User: The target is a PASTA domain-containing protein from Lacticaseibacillus.

Target sequence: MPLVPDLRARPLAEAQLQLKTLGLVGRPIKVTAAVRYANRQPQTVLSMTPPPGQQAKTAAVVKLFYLDAKTLAASQRQAEVLAKKPTATPAHPDLAQKLPAKRHRPQLSEPVKPRELFKS

Starting minibinder: SELRRTLSRLLELGKDPRKREEAEDVIGEINQLLMDLPYFVELDGFSMMVGGRRVVAIRIMDSYGRVASRRNFRVDSSADDIMREMKRVMQ

Backbone model:
Amino acid sequence: MPLVPDLRARPLAEAQLQLKTLGLVGRPIKVTAAVRYANRQPQTVLSMTPPPGQQAKTAAVVKLFYLDAKTLAASQRQAEVLAKKPTATPAHPDLAQKLPAKRHRPQLSEPVKPRELFKS
Amino acid sequence: SELRRTLSRLLELGKDPRKREEAEDVIGEINQLLMDLPYFVELDGFSMMVGGRRVVAIRIMDSYGRVASRRNFRVDSSADDIMREMKRVMQ
């Protein structure tokens, strides 16, 4: 059984071709706009399901998440709106604009459990 | 739930056949919500008249690319009908 290759950051068309040569099927899924996508390239693989390194049966579908140029532009607009939120009024005394932020550590995303996904 | 609200938006878009592109974006949102499940959905038909009713046709695909379900849903029905079919297939 083939292993799922790491196709993240690869062009979508190349990723699909490589999966095809392994007997797998790349299924592109377009993401919705989000601030985290504002610096990504369109038509490249953002993430994969199943993740790289897992075995997959012949003909198994590998989801390839990507964004197109429209979604990228929307993501950039969301990021611009966020950057314009007033976090300081003038000042400048010596509060340089470093919010002492809790850094949002990239948390391991908790997968949505199936029963929570289907709650009404 | 976010899935139920997203499915409701799909049905509302289905009332207007000119909204196909927006409906494909909503299909993408649904598939992003399904990212960790071995299934995905496709729009099999959009805003079609079937039996005197306007419908959206949804195809649920499994992790081998086989059609696990293909059904029409009336645009005037509840998203719960789609939710029930998705639960039947995916749980």
């Amino acid at each position: 059984m083939p292993l799922v290759p790491d196709l993240r950051a690869r062009p979508l068309a190349e990723a699909q071709l490589q999966l095809k040569t392994l007997g797998l099927v790349g299924r592109p899924i377009k993401v919705t706009a989000a601030v985290r996508y504002a610096n990504r390239q369109p038509q490249t693989v953002l993430s994969m399901t199943p993740p790289p390194g897992q075995q997959a049966k012949t003909a198994a579908v590998v989801k390839l998440f990507y964004l197109d140029a429209k979604t990228l532009a929307a993501s950039q607009r969301q990021a611009e709106v966020l950057a314009k939120k007033p976090t300081a009024t003038p000042a400048h005394p010596d509060l340089a604009q470093k919010l002492p932020a809790k850094r949002h550590r990239p948390q391991l995303s908790e997968p949505v459990k199936p029963r929570e996904l289907f709650k009404s | 739930s976010e899935l139920r609200r997203t499915l409701s938006r799909l049905l509302e878009l289905g009332k207007d056949p000119r909204k196909r592109e927006e409906a494909e974006d909503v299909i993408g949102e649904i598939n992003q919500l399904l990212m960790d499940l071995p299934y995905f959905v496709e729009l099999d038909g959009f805003s079609m008249m079937v039996g005197g009713r306007r419908v959206v046709a949804i195809r649920i695909m499994d992790s081998y690319g086989r059609v696990a379900s293909r059904r029409n849903f009336r645009v005037d029905s509840s998203a719960d009908d789609i939710m029930r079919e998705m639960k039947r297939v995916m749980q």

Expert: Every structure and effect here is a computed prediction, with no experiment to confirm it.

User: Binder E42, in the first strand, forms a salt bridge with target R27. What does E42S do?

Expert: The predicted effect is strongly negative. No reliable bound arrangement emerges, probably because the short, neutral serine cannot pair with the arginine.

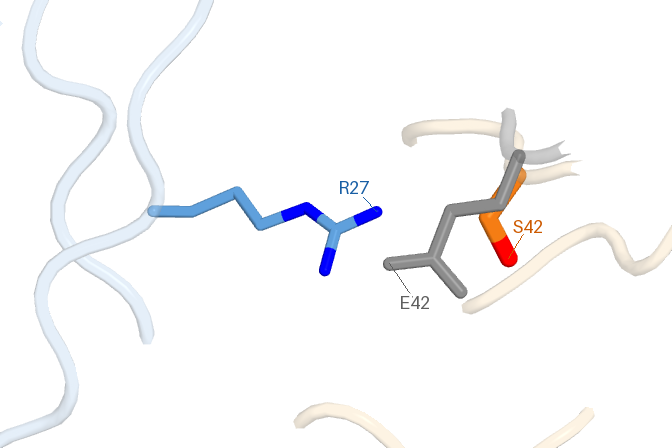
E42S near target R27, with the old side chain gray, the new one orange and target residues blue. Each close-up shows one of several predicted models, with close polar atoms joined by dashes; the text follows the consensus of the predictions, so the two can differ.

User: What about N31D with M83F? These helical positions touch target I29 and F118, respectively.

Expert: Predicted binding is essentially unchanged. Both contacts persist and D31 adds a salt bridge to target R27, but binder S1 and K87 lose hydrogen bonds, perhaps offsetting it.

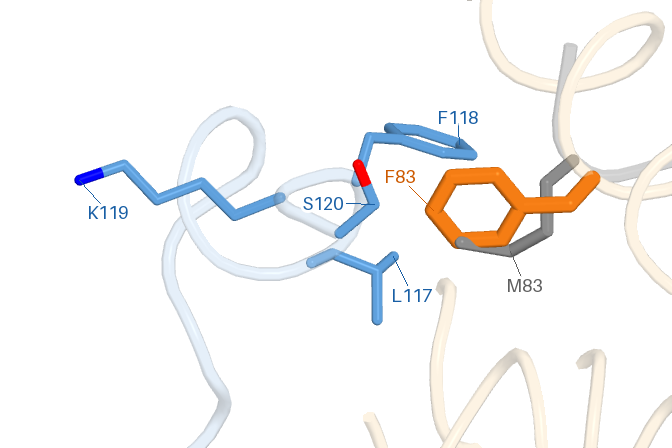
M83F beside target L117, F118, K119 and S120.

User: E29, in the second helix, rests against target T32. How does E29D fare?

Expert: It is predicted to diminish binding. The shorter acid gains a hydrogen bond to T32, while binder K87 loses one to the target backbone. These contacts offer no clear explanation.

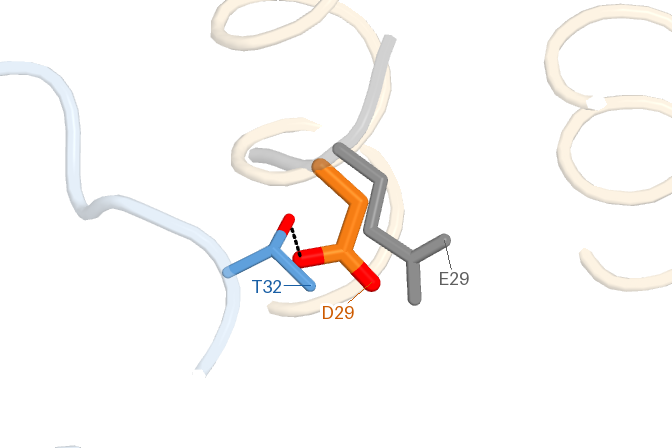
E29D beside target T32.

User: And L3I, where the first helix meets target L117 and F118?

Expert: The predicted effect is neutral. Isoleucine, similarly hydrophobic, touches both residues, though binder Q91 loses its contacts.

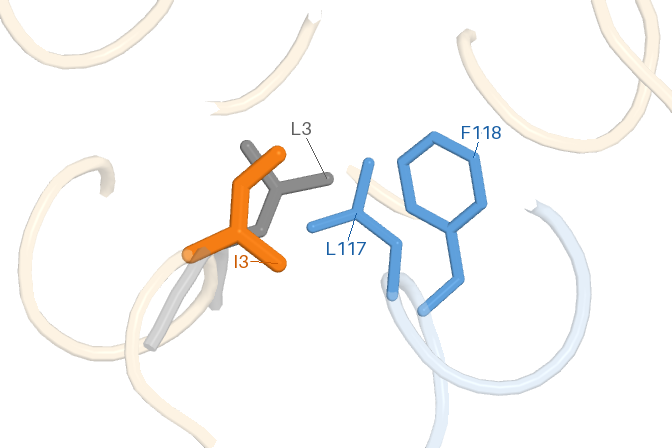
L3I with target L117 and F118.

User: Loop residue M35 lies against target F65, and its backbone hydrogen-bonds to T49. What happens with M35N?

Expert: This is predicted to diminish binding sharply, leaving no dependable model of the complex. Asparagine is probably too short and polar to cover the aromatic ring.

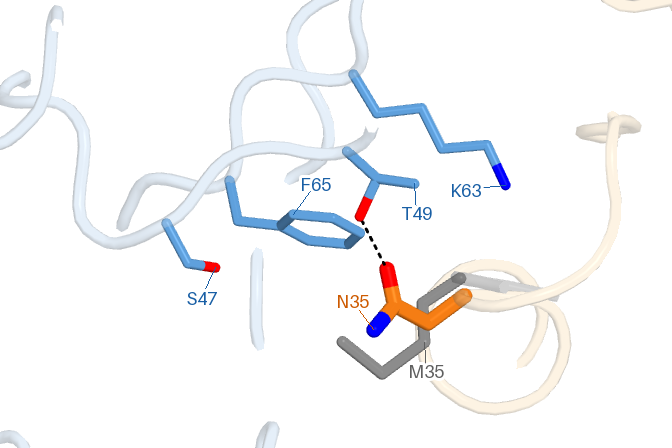
M35N near target S47, T49, K63 and F65.

User: What if L3, against target L117 and F118, is mutated with L3S?

Expert: Predicted binding hardly moves. Serine keeps only L117, and binder K87 and Q91 lose contacts, so a large hydrophobic side chain seems dispensable here.

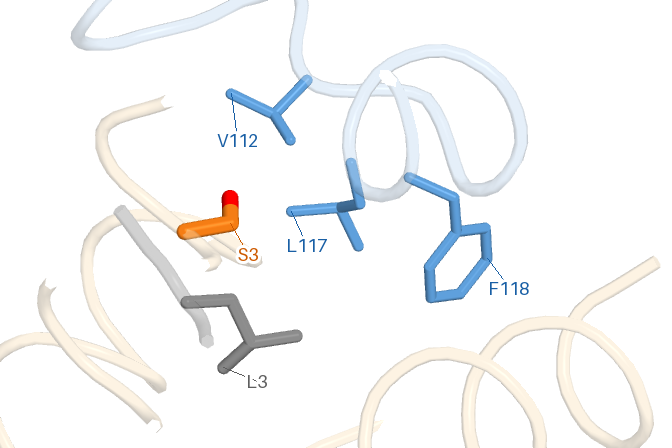
L3S with target V112, L117 and F118.

User: Loop residue L37 touches target P114 and bonds to K63 through its backbone. What does L37E bring?

Expert: The predicted effect is positive, making this variant the running best. E37 keeps both interactions and also reaches target L117. Its longer side chain may fit better, and the acid may suit the lysine-rich surroundings, although no salt bridge appears.

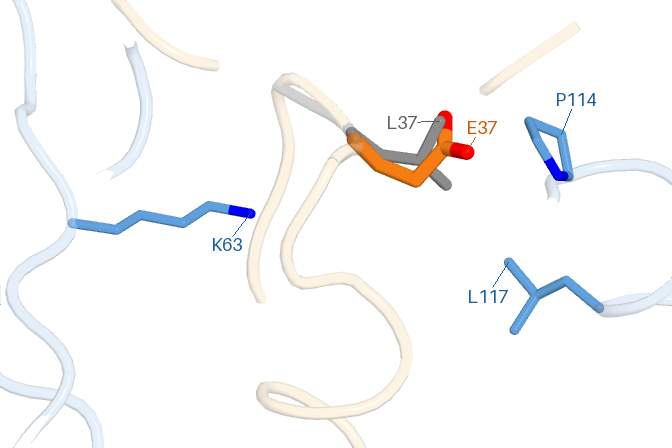
L37E among target K63, P114 and L117.

User: Y64, in another loop, now contacts target K57 and A60. How about Y64E?

Expert: The mutation is predicted to diminish binding. Glutamate forms a salt bridge with K57 but leaves A60, suggesting that nonpolar contact is worth more here than a charge pair.

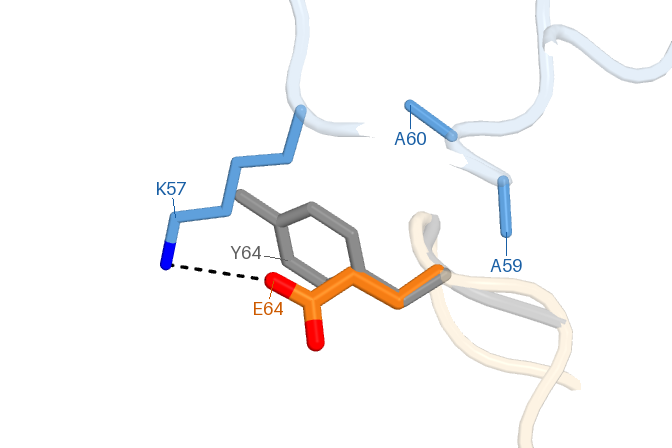
Y64E near target K57, A59 and A60.

User: What about E37G with S63N? E37 meets target K63, P114 and L117, while binder S63 bonds backbone to backbone with target V61.

Expert: Together they have a strongly negative predicted effect, and no trustworthy pose results. Glycine may loosen its loop, or asparagine may disturb the backbone pairing, but their effects cannot be separated.

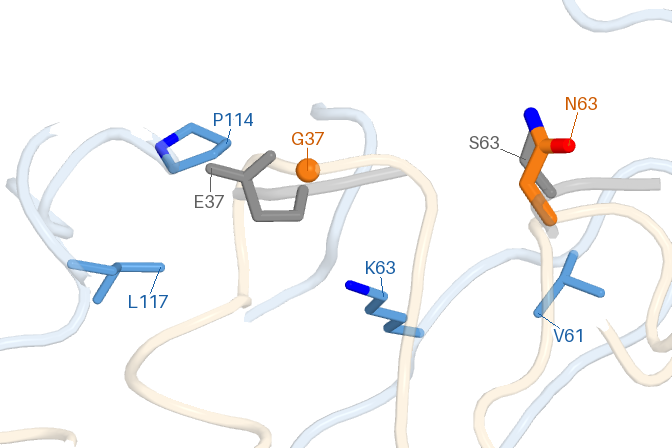
E37G and S63N with target V61, K63, P114 and L117.

User: And K19A with Y64M? Loop residue K19 has no lasting target contact, while Y64 touches target K57 and A60.

Expert: The pair is predicted to boost binding, and both mutations enter the running best. A19 makes no lasting contact either, M64 adds target A59, and binder R4 gains a hydrogen bond to target S120. Flexible methionine plausibly suits the alanines, though neither mutation is tested alone.

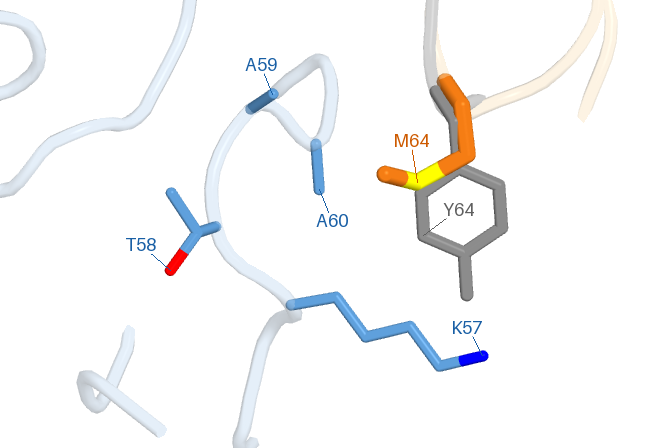
Y64M beside target K57, T58, A59 and A60.

User: D25, in the second helix, forms salt bridges with target K30 and K70. Strand residue Y39 bonds to target K63 through its backbone. What do D25P and Y39I do?

Expert: Their predicted effect is negative. I39 retains the backbone bond, but P25 loses the salt bridges and only grazes target T32. Lost charge or helix strain from proline could be responsible, though Y39I may contribute.

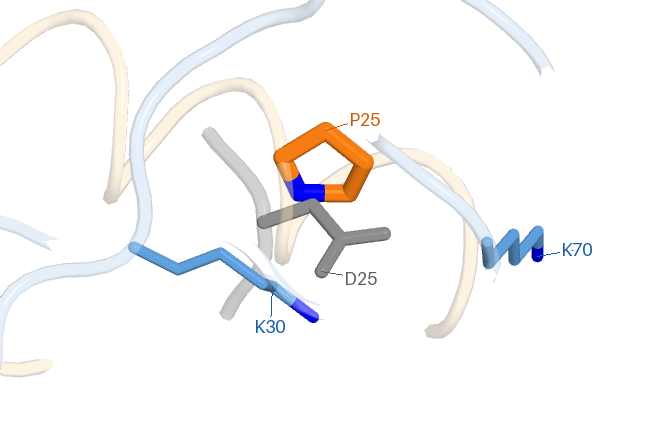
D25P near target K30 and K70.

User: R4, in the first helix, hydrogen-bonds to target S120. Does R4K matter?

Expert: Predicted binding stays about level. Lysine touches S120 without the hydrogen bond, which therefore seems to contribute little.

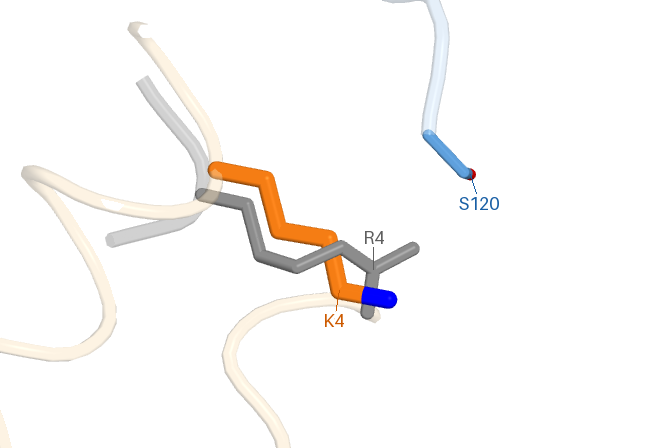
R4K beside target S120.

User: How does E42W compare, given E42's salt bridge to target R27?

Expert: It is predicted to diminish binding greatly. Tryptophan lies against R27 but cannot balance its charge. Together with the serine result, this suggests that the acid is what counts.

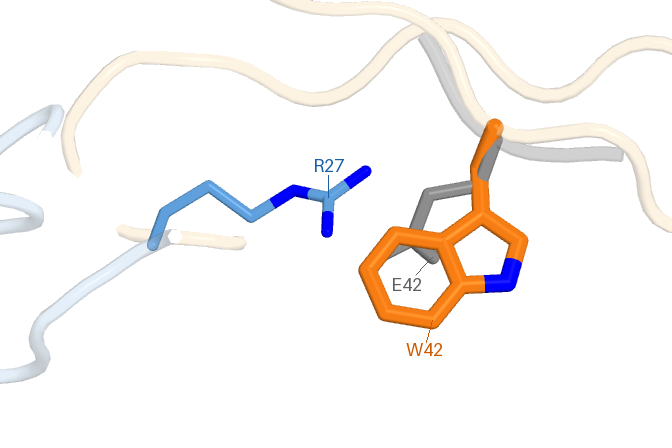
E42W beside target R27.

User: And M35R, where methionine covers target F65 and its backbone bonds to T49?

Expert: Here the predicted effect is positive, giving a new running best. R35 preserves both interactions and adds a hydrogen bond to target S47, while binder Q32 also reaches F65. Unlike asparagine, arginine probably has the length to cover the ring while offering a polar tip.

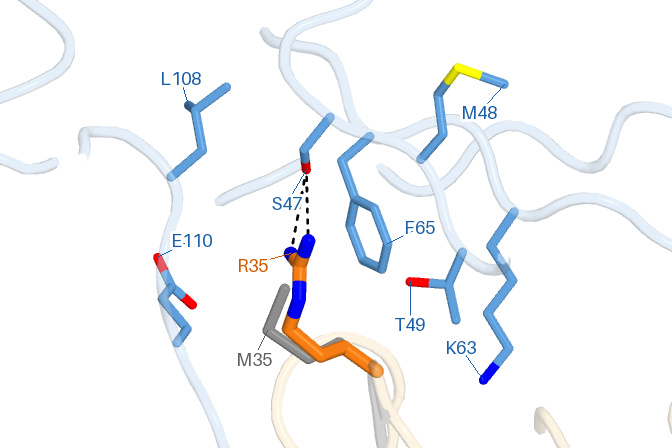
M35R among target S47, M48, T49, K63, F65, L108 and E110.

User: What about E37L with F40N? E37 meets target K63, P114 and L117, and strand residue F40 lies against target R27 and V61.

Expert: The predicted effect is negative, by a wide margin. L37 loses L117, and N40 hydrogen-bonds to R27 but leaves V61. Binder R35 gains contacts with target Q107, L108 and E110, without compensating. Reversing L37E likely costs something, and losing the aromatic ring may add to it.

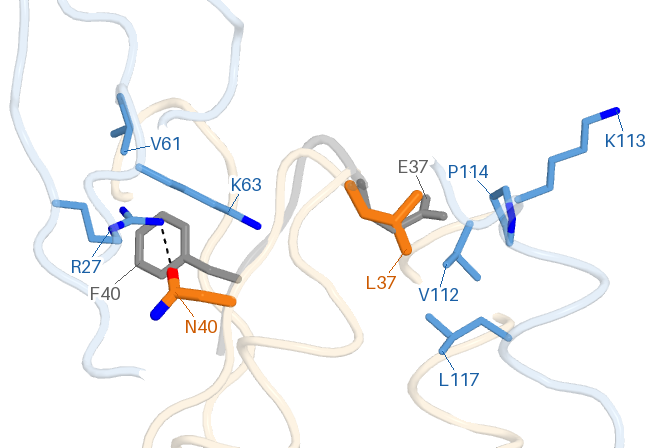
E37L and F40N with target R27, V61, K63, V112, K113, P114 and L117.

User: M86, in the third helix, touches target F118. What follows from M86N?

Expert: It is predicted to diminish binding. N86 makes no lasting target contact, and binder E37 loses target P114 and L117. Methionine probably helps hold this stretch of the target through hydrophobic contact.

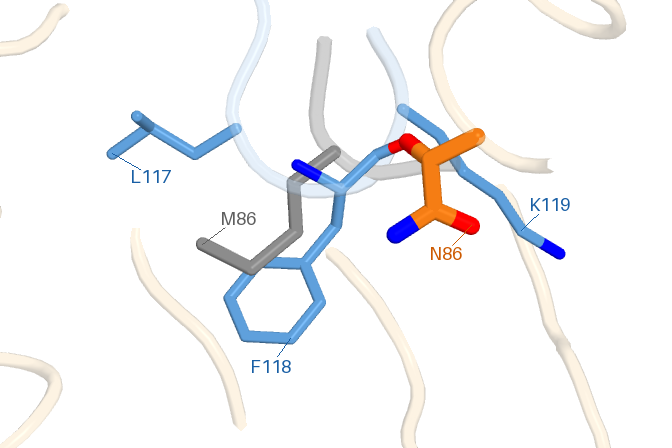
M86N near target L117, F118 and K119, with the old binder overlaid on the new pose.

User: Which design is best overall?

Expert: The one carrying K19A, M35R, L37E and Y64M. It has a confidently modelled interface and is predicted to bind far better than the start.

Final sequence: SELRRTLSRLLELGKDPRAREEAEDVIGEINQLLRDEPYFVELDGFSMMVGGRRVVAIRIMDSMGRVASRRNFRVDSSADDIMREMKRVMQ

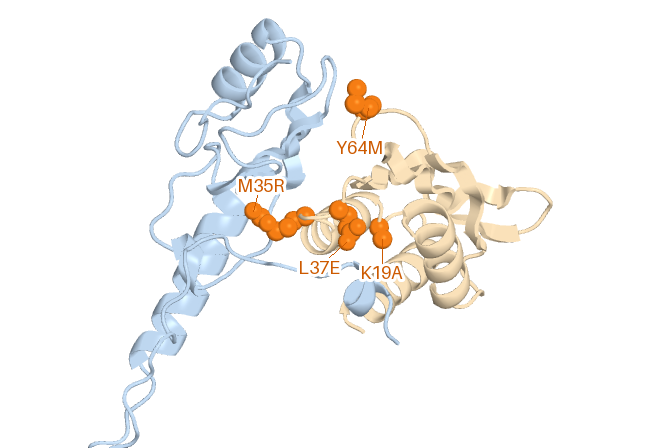
The final complex, with target pale blue, binder pale orange and mutated side chains as orange spheres.

User: What does this target want from a binder?

Expert: The predictions favor an acid at binder position 42 facing target R27, and a long side chain at 35, best arginine, spanning target F65 and S47. They prefer glutamate to leucine at 37, beside target P114 and L117, and a hydrophobic residue at 86 against target F118. Nonpolar contact from position 64 to target A59 and A60 also appears useful.

Backbone bonds from binder 34, 37 and 39 to target K63, and from binder 63 to target V61, persist in the final model. D25 and F40 look worth keeping, though the evidence comes from paired mutations, while positions 3 and 4 tolerate the changes tried.

The predictions argue against removing the charge at 42, placing short polar residues at 35 or 86, shortening E29, or trading nonpolar contact at 64 for a salt bridge.